Designing a minibinder against an HMA domain

The target is an HMA domain-containing protein from a Gemmatimonadota bacterium.

Target sequence: MNKKSTQLKSFKVSGMSCGHCTAQVQAALENLEDVLQADVSLSEQTASIHVTKDIPNDVLTEAVEAAGYKAVPQ

Starting minibinder: SFLRDRLIRVIKMANKILRRIPEPSEEDKQAIKALIEILDEDIMDEEIIRRLERIVEEGKDRDPEETMKMIGEVAARHIARKRAERAQ

This is the structural model for those sequences.
Amino acid sequence: MNKKSTQLKSFKVSGMSCGHCTAQVQAALENLEDVLQADVSLSEQTASIHVTKDIPNDVLTEAVEAAGYKAVPQ
Amino acid sequence: SFLRDRLIRVIKMANKILRRIPEPSEEDKQAIKALIEILDEDIMDEEIIRRLERIVEEGKDRDPEETMKMIGEVAARHIARKRAERAQ
Repeated sequence: MNKKSTQLKSFKVSGMSCGHCTAQVQAALENLEDVLQADVSLSEQTASIHVTKDIPNDVLTEAVEAAGYKAVPQ
Repeated sequence: SFLRDRLIRVIKMANKILRRIPEPSEEDKQAIKALIEILDEDIMDEEIIRRLERIVEEGKDRDPEETMKMIGEVAARHIARKRAERAQ
């Protein structure tokens, strides 16, 4: 039995300049089936993402890049 | 697993309600984290899931901040009760 069935993944997200940008990144990530929540910080330029199973970082970064921003795992 | 899948859906619905708040407070955000904690610790049961499902379904048509407060209070009370049971 996996004692912790969710994981918290952290990314640096560049290119965000306003609240609209954070909403776009949040929506792109949260539209993914295995993502429960993406907490995006404009001031820190980060995204903290809760996922229900181990998901490749590439899937997460590609979703952010499709929204128009860059994401790098921390 | 059936209760787990339902809680995952509840969490995603609750998060959509959270996103209707332009500048959510830390308390609003904590409501979602409390639900994730219930999932991680596997302390959900049929009663808490049905209660949460009702709150999020009704919350689609209600004030999102009030809905998040209800979720957070229900989740926090449930966590506290389950932990107290295990400490005995």

Every structure and binding outcome here comes from computation, not measurement.

1. Does L18→N + K33→Y reduce binding to the target? No, predicted binding holds. Binder L18, on helix 1, only grazes target Q37, and asparagine finds no lasting partner. On helix 2, lysine 33 only brushes target D39, whereas tyrosine hydrogen-bonds to it and rests against target H50. Binder I36, however, loses contact with target L36, so gains and losses may cancel. The starting design remains the incumbent, the best so far.

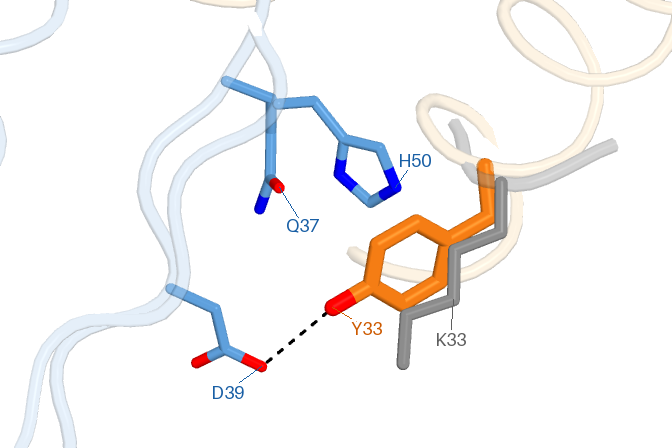
Binder K33→Y near target Q37, D39 and H50, with the old side chain gray, the new one orange and target residues blue. Throughout, dashed lines are the polar contacts of just the one model drawn; a bond that most other predictions lack is treated as absent in the text.

2. With N15→D + R19→N, is binding tightened or loosened? Greatly loosened, by the look of the prediction, which cannot place the binder reliably. In the incumbent, these helix 1 residues share target E30: N15 hydrogen-bonds to it and R19 forms a salt bridge. R19 also bonds to target Q26 and the A38 backbone. Removing a positive charge and adding a negative one beside a glutamate is plausibly costly, though the mutations' shares cannot be separated.

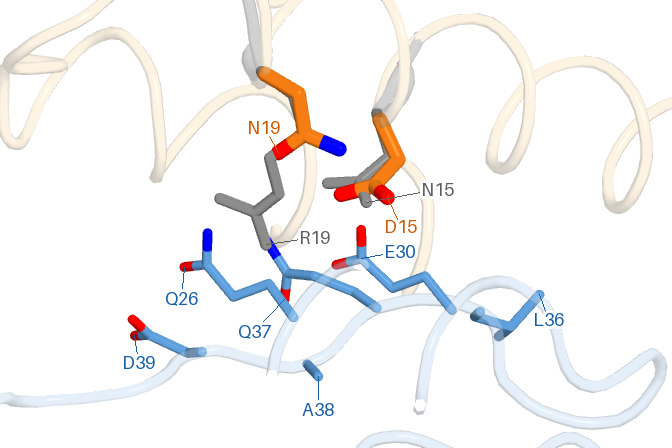
N15→D + R19→N laid onto the incumbent's pose, near target Q26, E30, Q37 and A38.

3. After K33→E + D40→I, how well does this binder bind? Less well than before, the model suggests. Binder E33 puts a negative charge near target D39. Binder D40, on helix 2, hydrogen-bonds to both the side chain and backbone of target T6; isoleucine keeps only the nonpolar contact. Binder I36 and L39 also slip off target L36 and T6, respectively. Repulsion and lost hydrogen bonds could both contribute.

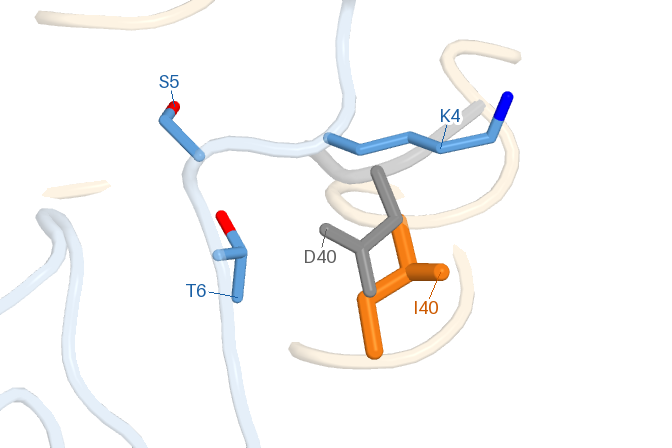
Binder D40→I beside target K4, S5 and T6.

4. If the R19→N + D40→S variant were made, would it lose grip on the target? Yes, its predicted grip loosens drastically, and no dependable binding geometry emerges. Asparagine lacks the charge and reach that arginine offers target E30, and serine may be too short to copy aspartate's bonds to target T6. Either loss could be responsible.

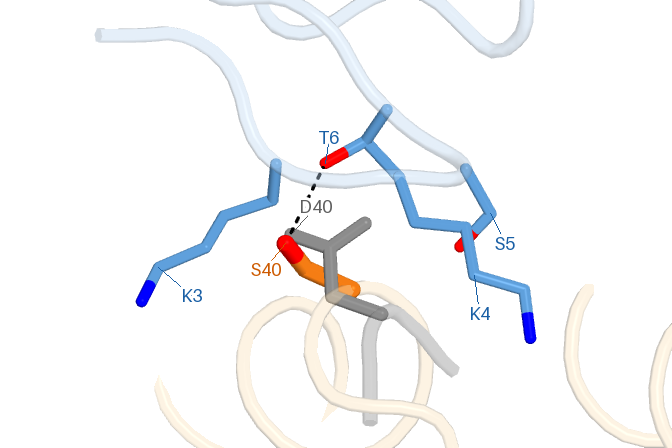
Binder D40→S with target K3, K4, S5 and T6.

5. Is E23→P something I'd regret ordering, binding-wise? Probably; predicted binding gets worse. Neither residue engages the target from this binder loop. Elsewhere, binder K29 gains a salt bridge to target D39, while binder N15 trades its hydrogen bond to target E30 for one to the target L36 backbone. Proline restricts the backbone and might shift the helices, but that is only an inference.

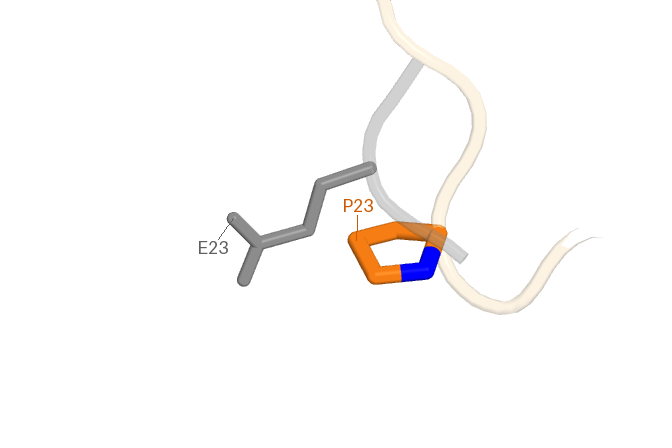
E23→P in the binder loop, with no target residue close enough to draw.

6. Does N15→L reduce binding to the target? Yes, it sharply reduces predicted binding. Leucine is close to asparagine in size and still lies against target Q37, but its side chain cannot hydrogen-bond to target E30. Binder K12 also loses its bond to the target L32 backbone. New contacts from binder R4 and I36 do not compensate, suggesting that position 15 needs its polar amide.

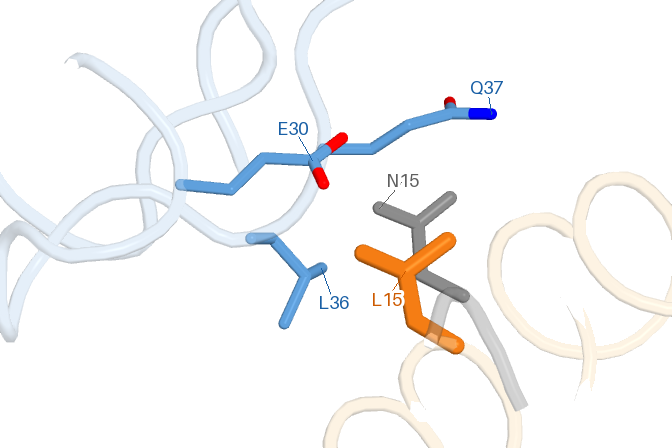
Binder N15→L among target E30, L36 and Q37.

7. With F2→M, is binding tightened or loosened? Loosened, going by the model. Position 2, at the start of helix 1, stays clear of the target with either side chain. Binder N15 again swaps its hydrogen bond to target E30 for the target L36 backbone, and binder I36 picks up target Q37. The contacts do not explain how this distant mutation acts.

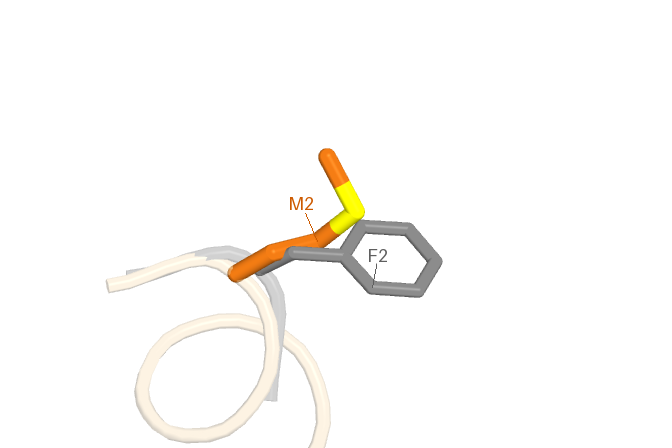
Binder F2→M, with no target residue within drawing range.

8. After L39→I + D42→E, how well does this binder bind? Probably better than before, as modelled. On helix 2, leucine 39 sits against target T6, while isoleucine only skims target S5 and T6. Loop position 42 has no persistent target contact before or after. The gains appear elsewhere: binder R4 bonds to the target T52 backbone, and binder I36 reaches target T6. The helices may settle more favorably, but neither mutation can be credited alone. This design becomes the incumbent.

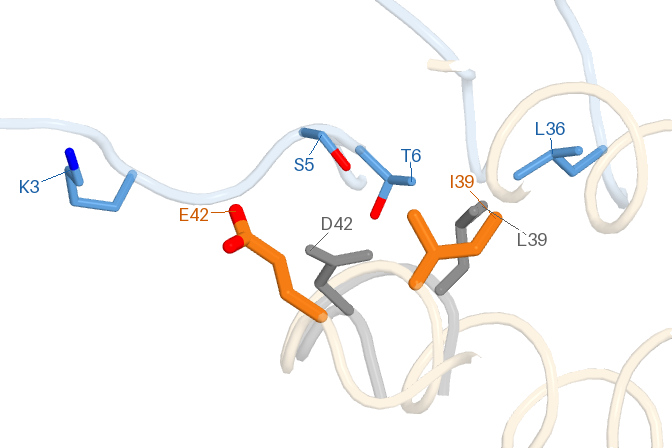
Binder L39→I + D42→E, shown with target K3, S5, T6 and L36.

9. If the D28→A variant were made, would it lose grip on the target? No, its grip is predicted to tighten. Neither side chain engages the target from this helix 2 position. Binder K33 gains a hydrogen bond to target Q37, while binder R4 loses one to target S5. Alanine favors helices more than aspartate does, so it may steady helix 2. The new incumbent carries D28→A along with L39→I + D42→E.

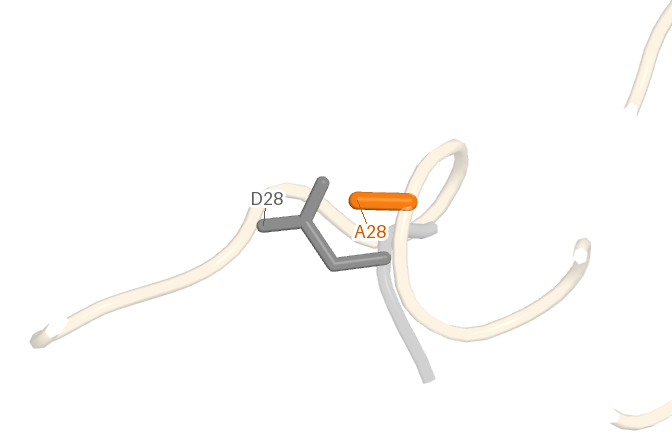
Binder D28→A on helix 2, with no target residue near enough to show.

10. Is I39→Q something I'd regret ordering, binding-wise? Very probably; predicted binding gets far worse, and the binder's placement becomes uncertain. Binder I39 makes only glancing contact with target S5 and T6, so those contacts hardly explain the drop. Leucine and isoleucine both support a bound model here, which suggests that a nonpolar side chain helps hold the binder in shape.

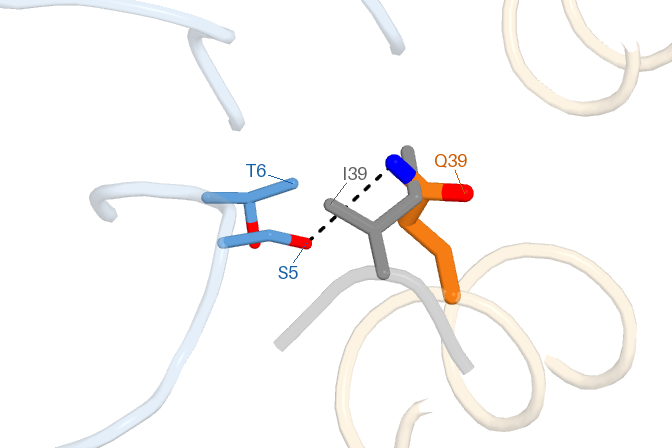
Binder I39→Q next to target S5 and T6.

11. Does D40→E reduce binding to the target? Yes, the prediction says it does. Glutamate keeps the charge, the contact with target T6 and the hydrogen bond to its side chain. It loses the bond to that residue's backbone, and binder I36 leaves target L36. The extra methylene seems to carry the carboxylate beyond the spot where it can make both bonds.

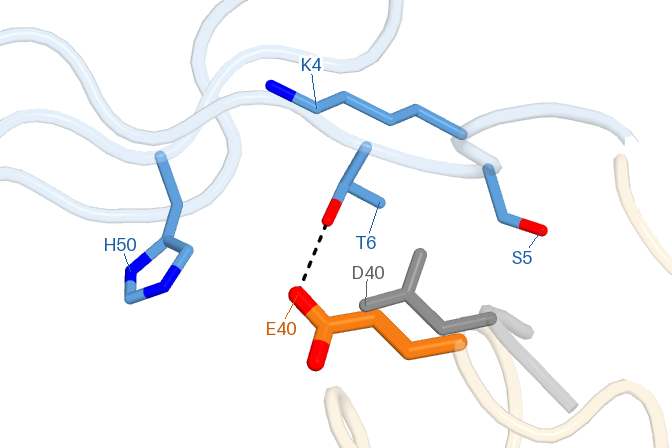
Binder D40→E near target K4, S5, T6 and H50.

12. With N15→W, is binding tightened or loosened? Severely loosened in the prediction, which yields no trustworthy arrangement of the complex. In the incumbent, binder N15 hydrogen-bonds to target E30 and Q37. The bulky indole probably cannot fit there or reproduce an amide's ability to both donate and accept hydrogen bonds.

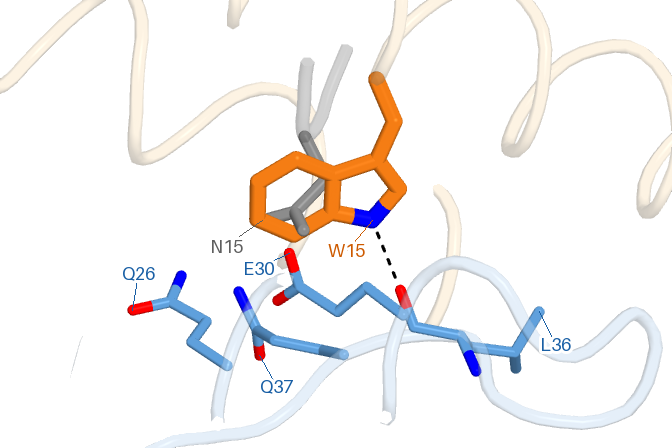
Binder N15→W among target Q26, E30, L36 and Q37.

13. After K12→R, how well does this binder bind? Much less well than before, according to the model. From helix 1, lysine hydrogen-bonds to the backbone of target E30, L32 and V35. Arginine keeps L32 and V35 but exchanges E30 for target E33. Meanwhile, binder N15 loses target E30 and Q37 and turns to the target L36 backbone. The charge is unchanged, so the broader guanidinium group may be displacing helix 1 where lysine's compact tip fits.

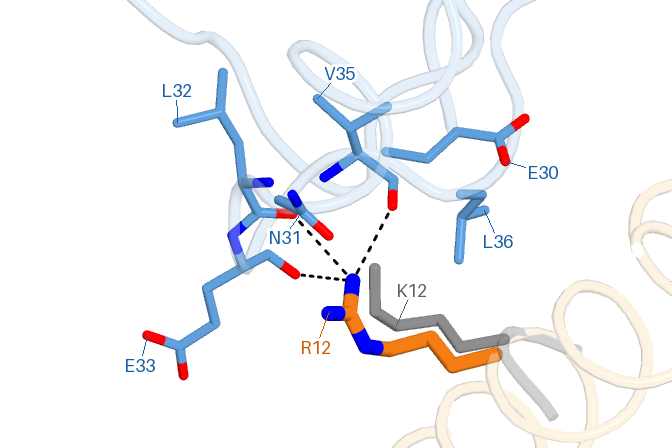
Binder K12→R beside target E30, L32, E33 and V35.

14. If the D40→H variant were made, would it lose grip on the target? Yes, its computed grip loosens a great deal. Aspartate's hydrogen bonds to target T6 disappear, and histidine only grazes target S5 and T6. The ring is polar, but apparently cannot present acceptors where the small carboxylate does.

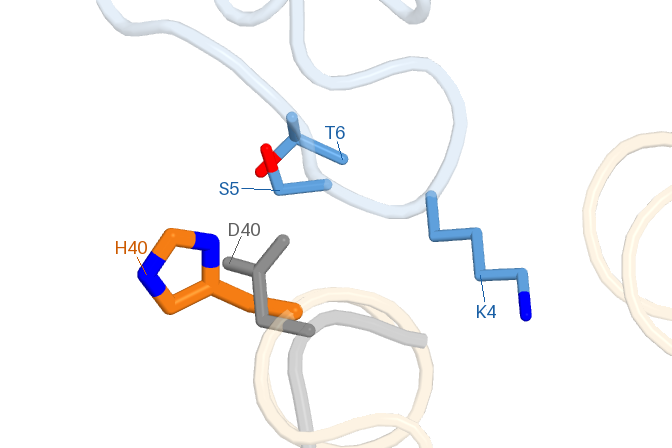
Binder D40→H facing target K4, S5 and T6.

15. Is I36→V + I39→L something I'd regret ordering, binding-wise? Very likely; modelled binding falls steeply. Binder I36, on helix 2, spans target L36 and H50, but the shorter valine reaches only H50. Binder I8 loses target L36 too. The restored leucine 39 regains target T6, and its backbone bonds to target S5. Thinner hydrophobic cover over target L36 is a plausible cause, although valine is never tested alone.

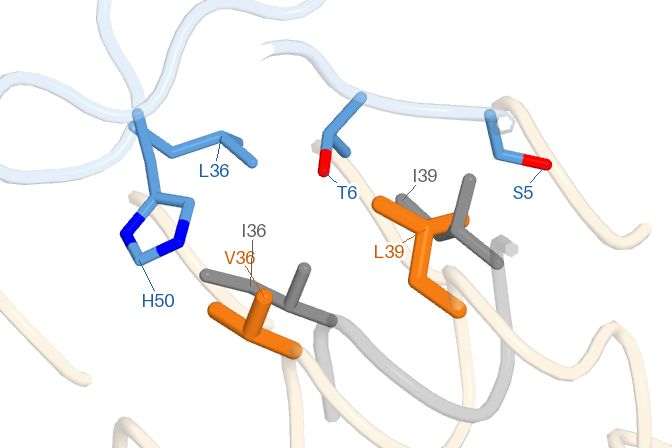
Binder I36→V + I39→L with target S5, T6, L36 and H50.

16. Does D40→Q reduce binding to the target? Yes, predicted binding declines. Glutamine still hydrogen-bonds to the side chain of target T6, but gives up the backbone bond and the snug contact. Binder I36 again loses target L36. Glutamate fares similarly despite its charge, so side-chain length appears to matter here.

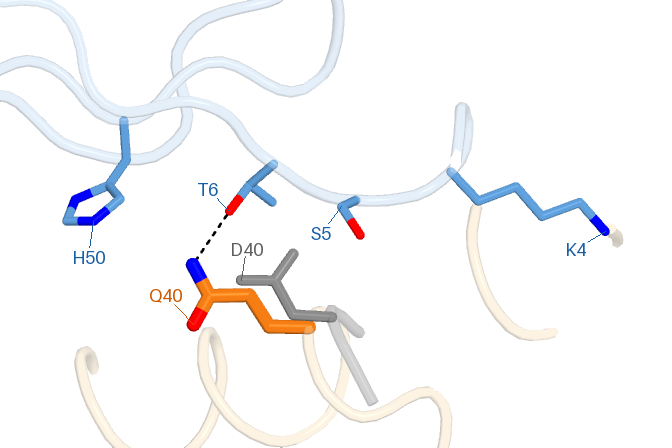
Binder D40→Q close to target K4, S5, T6 and H50.

17. With R19→A, is binding tightened or loosened? Heavily loosened, by the look of the model. Arginine makes a salt bridge with target E30 and a hydrogen bond to the target A38 backbone; alanine reaches neither. Binder N15 also loses target E30 and Q37, bonding to the target L36 backbone instead. R19 thus seems both to grip the target and to keep its neighbor in position.

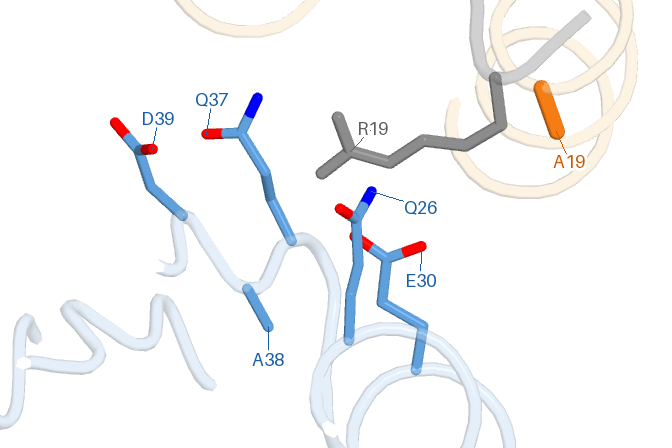
Binder R19→A near target Q26, E30, Q37, A38 and D39.

The best design overall is design 9, which carries D28→A + L39→I + D42→E and is predicted to bind far better than the start, with a confidently modelled interface.

Final sequence: SFLRDRLIRVIKMANKILRRIPEPSEEAKQAIKALIEIIDEEIMDEEIIRRLERIVEEGKDRDPEETMKMIGEVAARHIARKRAERAQ

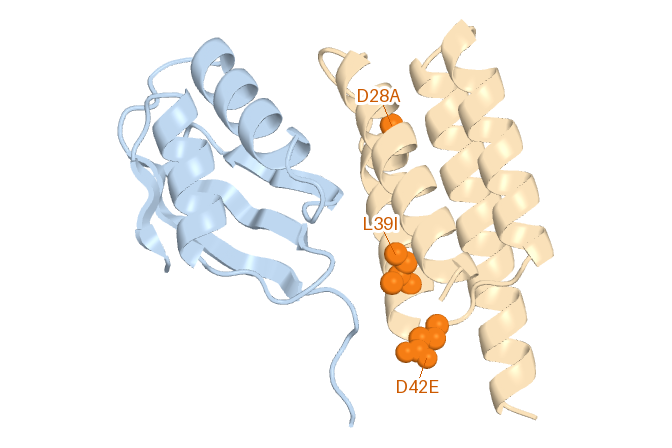
The final complex, with the target pale blue, the binder pale orange and the side chains that differ from the start as orange spheres.

What does this target want from a binder? On helix 1, the predictions favor lysine at 12 for the backbone of target E30, L32 and V35, a small amide at 15 for target E30 and Q37, and arginine at 19 for target E30 and the A38 backbone. On helix 2, they favor aspartate at 40, whose bond to the target T6 backbone no replacement is seen to reproduce.

Between these polar anchors, binder I8, I11 and I36 cover target L36, and binder I32 lies against target Q37. Binder R4 bonds to the backbone of target S5 and T52, while binder K33 pairs with target Q37 and D39. The predictions also favor a nonpolar residue at binder position 39 and alanine at 28, although neither contributes much direct contact.

They argue against arginine at binder position 12, hydrophobic residues at 15, short side chains at 19 and longer ones at 40. Less certainly, they disfavor an acid facing target D39 or a smaller residue at binder position 36. Even mutations away from the interface, such as F2→M and E23→P, can lower predicted binding, so it is worth checking that the anchors stay in place after any change.